Student: The target is a phage tail assembly protein from Pseudomonadota.

Target sequence: MTEPTKVMLDTPIQRGKTEITEITLTKPQSGALRGVKLADLLEMDYSAVATVLPRVSTPSLTPQEISEMDPADFTQLAGGIVSFLLPKSALESRPV

Starting binder: DDDEDEFVRIIVERIGRAAIRAYREAKAGRSDMSRAQVIHKLKGWANLLERLRRYLLGRSRELYNLTSSAIRTIERMIRDLQ

Computed backbone of the complex, before any changes:
Amino acid sequence: MTEPTKVMLDTPIQRGKTEITEITLTKPQSGALRGVKLADLLEMDYSAVATVLPRVSTPSLTPQEISEMDPADFTQLAGGIVSFLLPKSALESRPV
Amino acid sequence: DDDEDEFVRIIVERIGRAAIRAYREAKAGRSDMSRAQVIHKLKGWANLLERLRRYLLGRSRELYNLTSSAIRTIERMIRDLQ
């Protein structure tokens, strides 16, 4: 079982009085990928990433938060999602 | 193992094509992304390719070299857009 990935945001997301500085990504199960093509995720397509991201992020990000987030943070999160889909041996063959 | 290598090859090729397309569209003024957004995508793709390249070391010299070339090309694209 692949461990969750924590992503520190360069630009915190505001939720009322709460500030989100860290997003935890979990490995997408088949349901989290429903309606989304792997090729689109590899291309970091906005619609594909924005569809999967709420399903695998903790706290679960809203569509508005995703549309307004720092592009560097969006790309880091997209990369995190894609990384779960790489072969397991590629993820675990190196100490990091 | 051979199936994993083939899957990695497909990923490397898909990422490379996506990077070239995004860069060409940005240079031509046809991109709906800002220059900064394109640079962030290119950096994200380079990071993924770096991870795959480490996997390919000792597994496929040809794919390792192809991935290395793709990474260098993406790094040049980033510098050109900055």

None of these binders has been made or tested, so structures and binding effects alike are predictions.

Does the binder replacement A18R cost us anything in binding?

Tutor: Yes, predicted binding falls sharply. A18, on the binder's first helix, rests against target E43. Arginine might seem a natural partner for that glutamate, but the design has no reliable placement on the target, which suggests the long side chain lacks room.

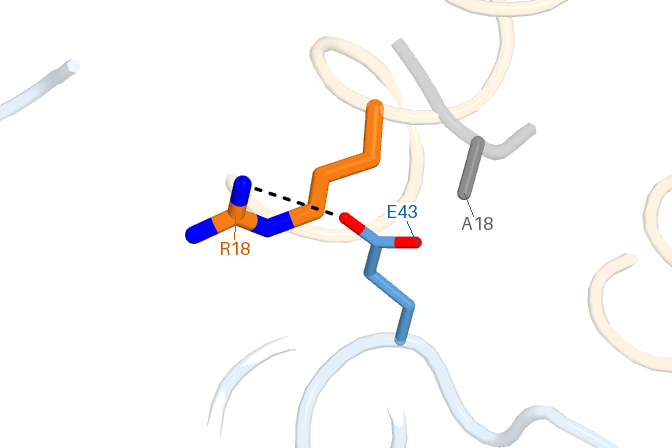
A18R beside target E43, with the old side chain gray, the new one orange and the target's residues blue. Only one of the repeated predictions is pictured each time, with dashes for its possible hydrogen bonds; the text goes by what most predictions agree on, which may be fewer bonds.

Student: Does I10F help or hurt?

Tutor: It helps predicted binding. I10, on the first helix, makes no consistent contact, whereas phenylalanine reaches target L38 and L42, probably covering more of that hydrophobic patch. Binder R14 also gains packing and a salt bridge with target E43. This design becomes the parent sequence, the base for further replacements.

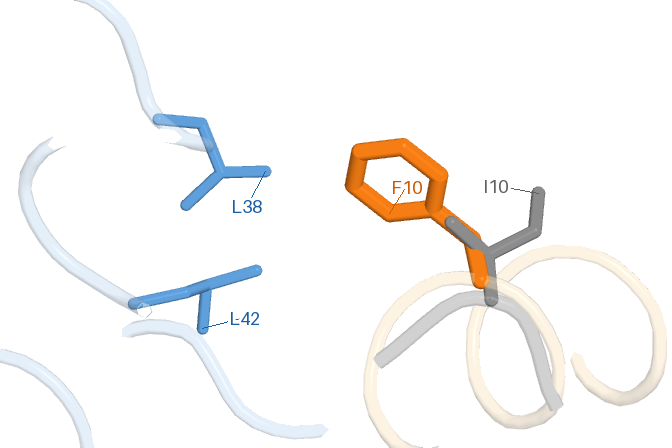
I10F with target L38 and L42.

Student: Is R51E favourable or unfavourable for binding?

Tutor: Strongly favourable, by prediction. R51, on the binder's second helix, hydrogen-bonds to target S83. Glutamate keeps that bond, lies against target L86 and forms a salt bridge with target K88, while binder L48 also gains contact with L86. A negative charge probably suits the nearby lysine much better than a positive one. R51E joins I10F in the parent sequence.

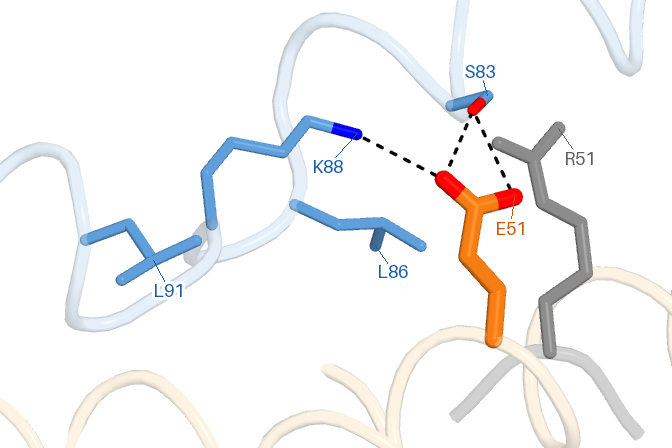
R51E with target S83, L86, K88 and L91.

Student: Does Y55S impair binding to the target?

Tutor: No, predicted binding is left intact. The second-helix tyrosine lies along target loop residues P87, K88 and S89, while serine touches only K88. The wider contact seems dispensable, but with no gain, the parent sequence keeps Y55.

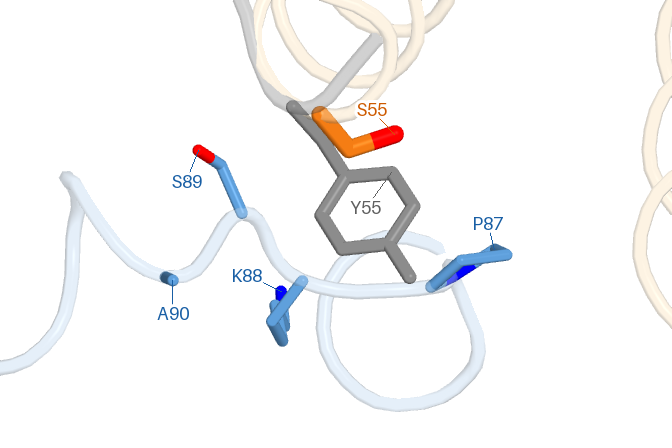
Y55S with target P87, K88, S89 and A90.

Student: What does L48F do to the strength of the complex?

Tutor: It greatly weakens the modelled complex. L48, on the second helix, nestles among target G79, V82, S83 and L86. Phenylalanine instead meets target L42, L85 and A90, and the binder shifts, with its F7, F10 and I11 losing hydrophobic contacts. The ring seems too bulky for leucine's niche, so L48 stays.

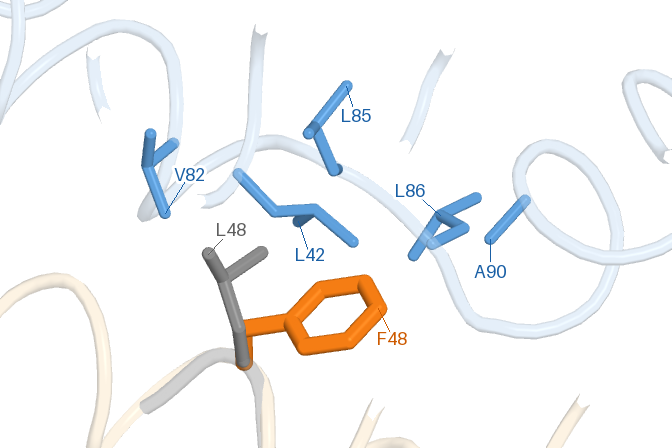
L48F with target L42, V82, L85, L86 and A90, the old binder overlaid on the new pose.

Student: Does E4D cost us any binding?

Tutor: No cost; predicted binding holds. E4, early in the first helix, only grazes target P87, and the shorter aspartate makes no lasting contact. There is apparently little to lose here, and the parent sequence is unchanged.

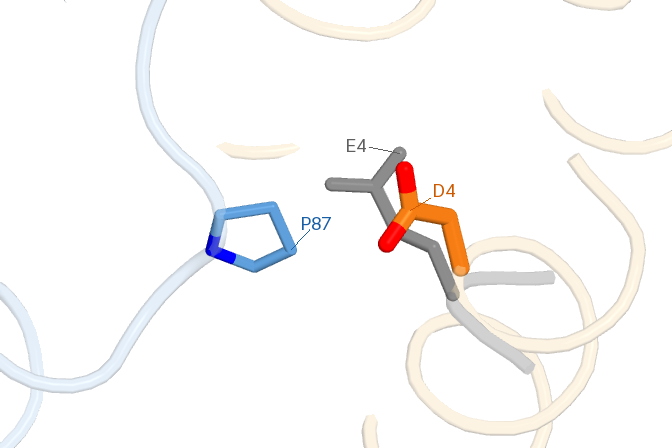
E4D beside target P87.

Student: Does A18H help or hurt?

Tutor: It hurts predicted binding badly. Alanine fits against target E43, but with histidine the binder cannot be placed with confidence. Since arginine and histidine differ in shape and usual charge, their shared bulk is the likelier problem. A18 stays.

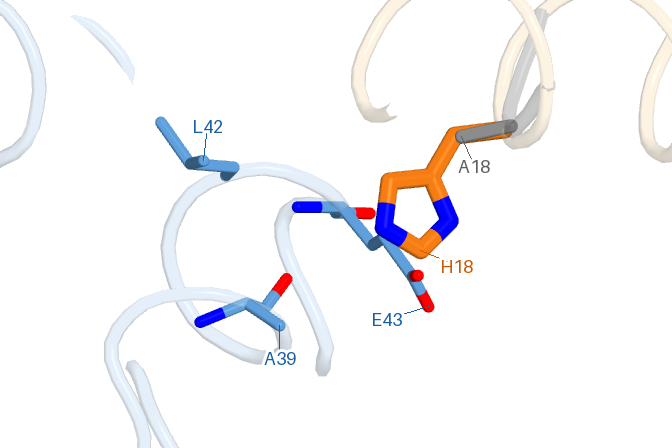
A18H overlaid on the earlier design's pose, with target A39, L42 and E43.

Student: Would you call F10Y favourable or unfavourable?

Tutor: Neither; it looks neutral in the prediction. Phenylalanine touches target L38, A39 and L42, while the more polar tyrosine keeps only L42. An aromatic ring against that leucine may be enough. The parent sequence retains F10.

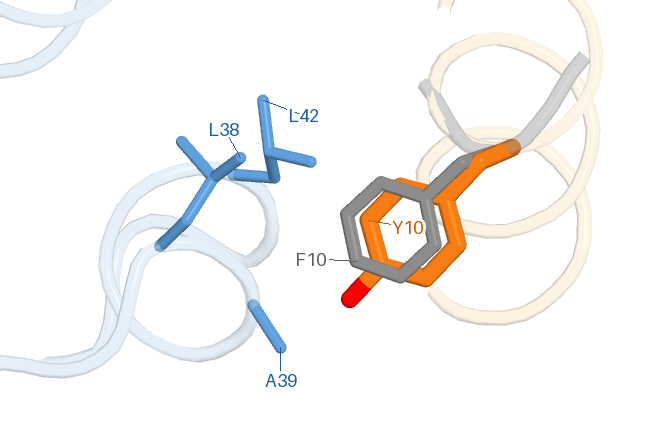
F10Y with target L38, A39 and L42.

Student: Does G44V impair this binder's hold on the target?

Tutor: No, it improves predicted binding. Binder G44, on the second helix, hardly reaches target M44, whereas valine sits against both M44 and T75, plausibly filling a gap. Binder I15 also gains contact with target L42, and binder H40 meets and hydrogen-bonds to target Q76. G44V enters the parent sequence.

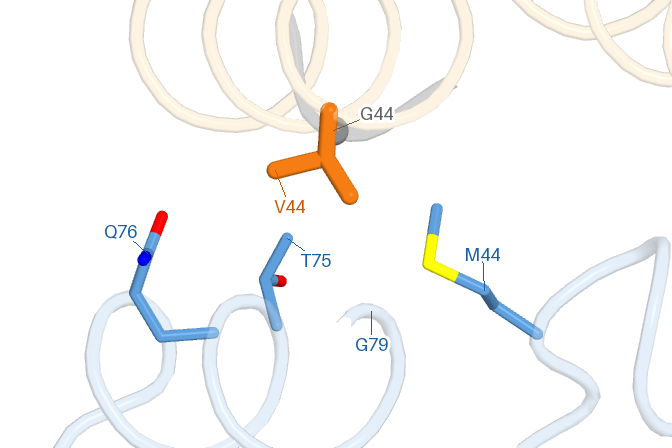
G44V with target M44, T75, Q76 and G79.

Student: With that valine in place, what does L48F do to the complex?

Tutor: It again weakens it severely in the prediction. Leucine's contacts with target G79, V82, S83 and L86 give way to contacts with L42 and L85. The binder moves, separating its F7 from target P87 and its F10 from target L38 and L42. Poor fit remains the likely cause, and L48 is kept.

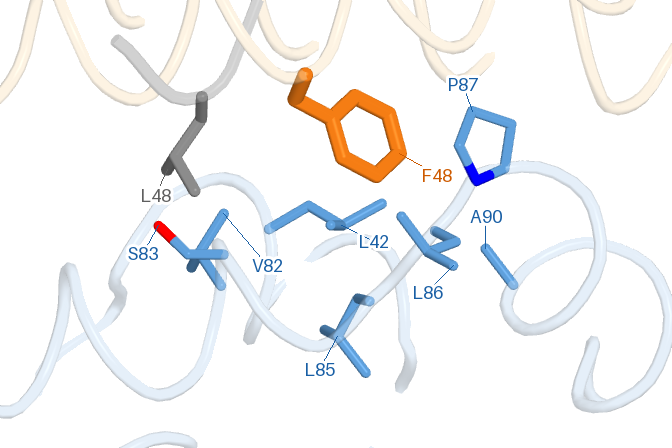
L48F with target L42, V82, S83, L85, L86, P87 and A90.

Student: Is there a binding cost to Q37E?

Tutor: None is predicted. Both side chains lean on target P71 from the second helix, and binder K41 picks up contact with target T75. Their similar shape may matter more than their charge. The parent sequence keeps Q37.

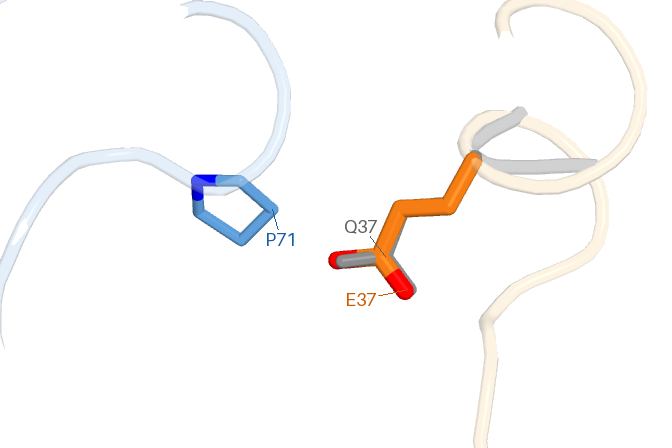
Q37E beside target P71.

Student: Does R14K help or hurt?

Tutor: Neither, according to the prediction. Lysine preserves this first-helix position's packing against target A39 and L42 but loses the salt bridge to target E43, suggesting that the bridge adds little. R14 remains.

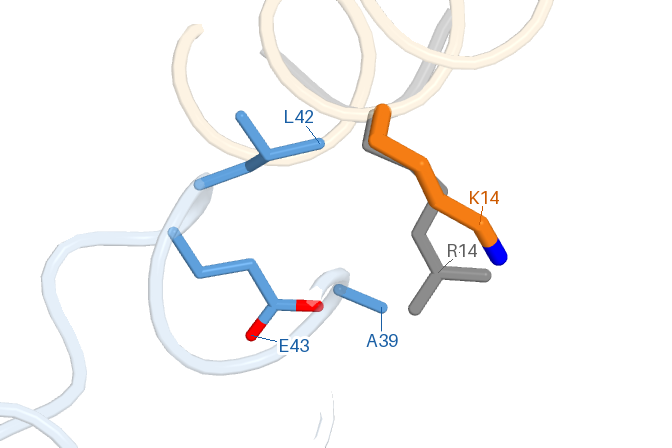
R14K with target A39, L42 and E43.

Student: Tell me whether H40N is favourable or unfavourable.

Tutor: Neither; computed binding is about the same. H40, on the second helix, contacts target A72, T75 and Q76 and hydrogen-bonds to Q76. Asparagine merely brushes A72 and T75, while binder K41 gains contact with T75. The contacts don't readily explain why this loss is tolerated. H40 stays.

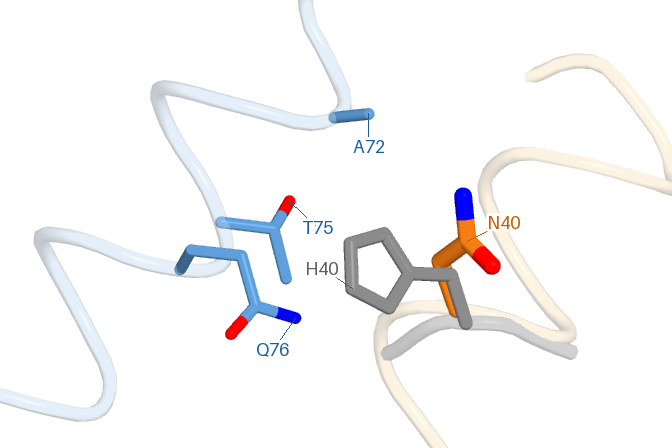
H40N with target A72, T75 and Q76.

Student: Does W45R impair binding?

Tutor: No, binding is expected to stay intact. The second-helix tryptophan lies against target E43 and M44 and hydrogen-bonds to the backbone of L42. Arginine bonds to the backbone of E43 instead. Binder I15 loses target L42, but binder K41 gains a bond to the backbone of target M44, so the changes may balance. The parent sequence keeps W45.

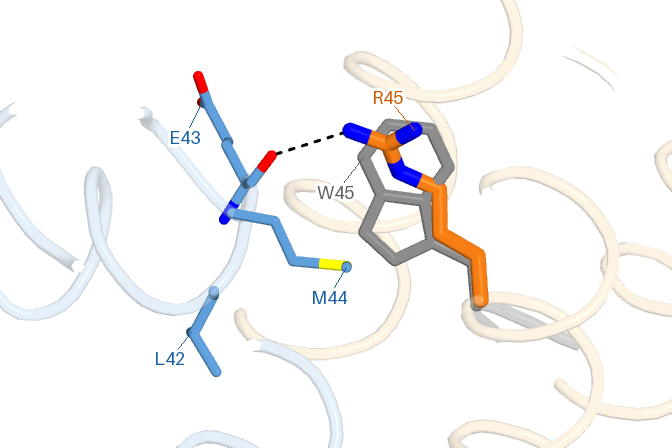
W45R with target L42, E43 and M44.

Student: What does R14V do to the strength of the complex?

Tutor: Nothing notable is predicted. Valine still touches target A39 and L42, and meets E43 without arginine's salt bridge. As with lysine, packing seems sufficient. Binder E51 also loses its bridge to target K88, so that bridge alone may not explain the benefit of R51E. R14 is retained.

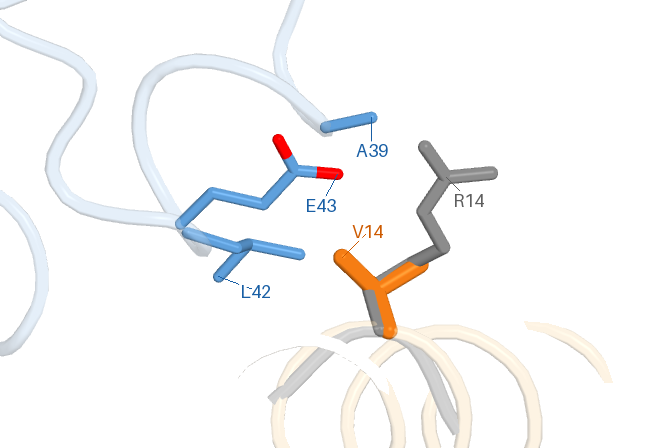
R14V with target A39, L42 and E43.

Student: Does F7I cost us anything?

Tutor: No, modelled binding holds. F7, on the first helix, touches target L38 and P87, while the smaller isoleucine has no stable contact. Those contacts apparently contribute little, and the parent sequence stays as it is.

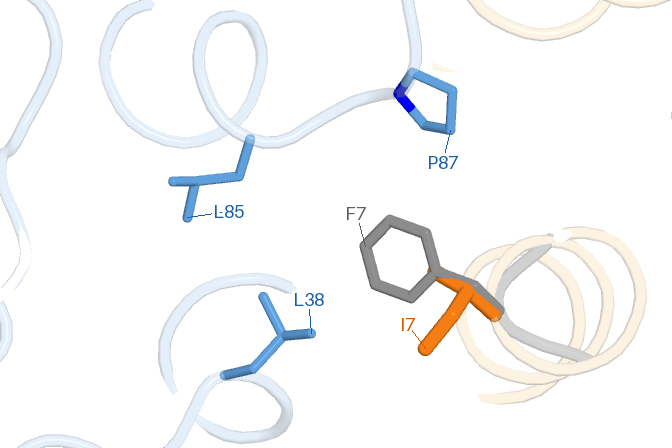
F7I with target L38, L85 and P87.

Student: Which design is best overall?

Tutor: The one carrying I10F, R51E and G44V, which is predicted to bind far better than the starting binder.

Its sequence is: DDDEDEFVRFIVERIGRAAIRAYREAKAGRSDMSRAQVIHKLKVWANLLEELRRYLLGRSRELYNLTSSAIRTIERMIRDLQ

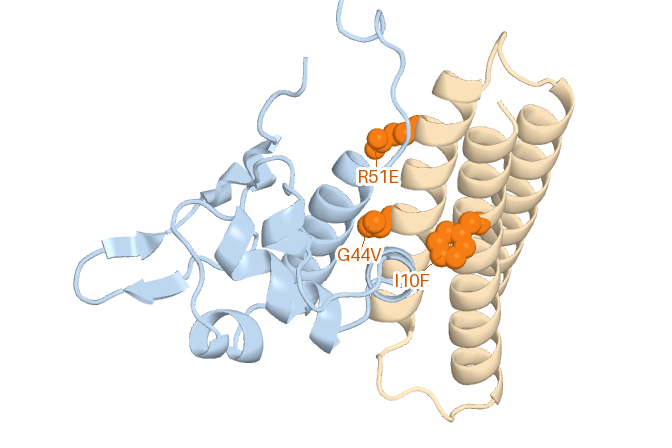
The whole final complex, with the target pale blue, the binder pale orange and the side chains that differ from the start as orange spheres.

Student: What does this target want from a binder?

Tutor: The predictions favour well-fitted hydrophobic side chains across two helices: an aromatic ring at binder position 10 against target L42, a compact valine at 44 against target M44 and T75, and leucine at 48 among target G79, V82, S83 and L86. At binder position 51, near target S83 and K88, they strongly prefer glutamate to arginine.

Binder positions 4, 7, 14, 37, 40, 45 and 55 tolerate the replacements considered, each taken singly, even when contacts disappear. What the predictions argue against most is misplaced bulk: keep position 18 small, as alanine, and avoid phenylalanine at 48.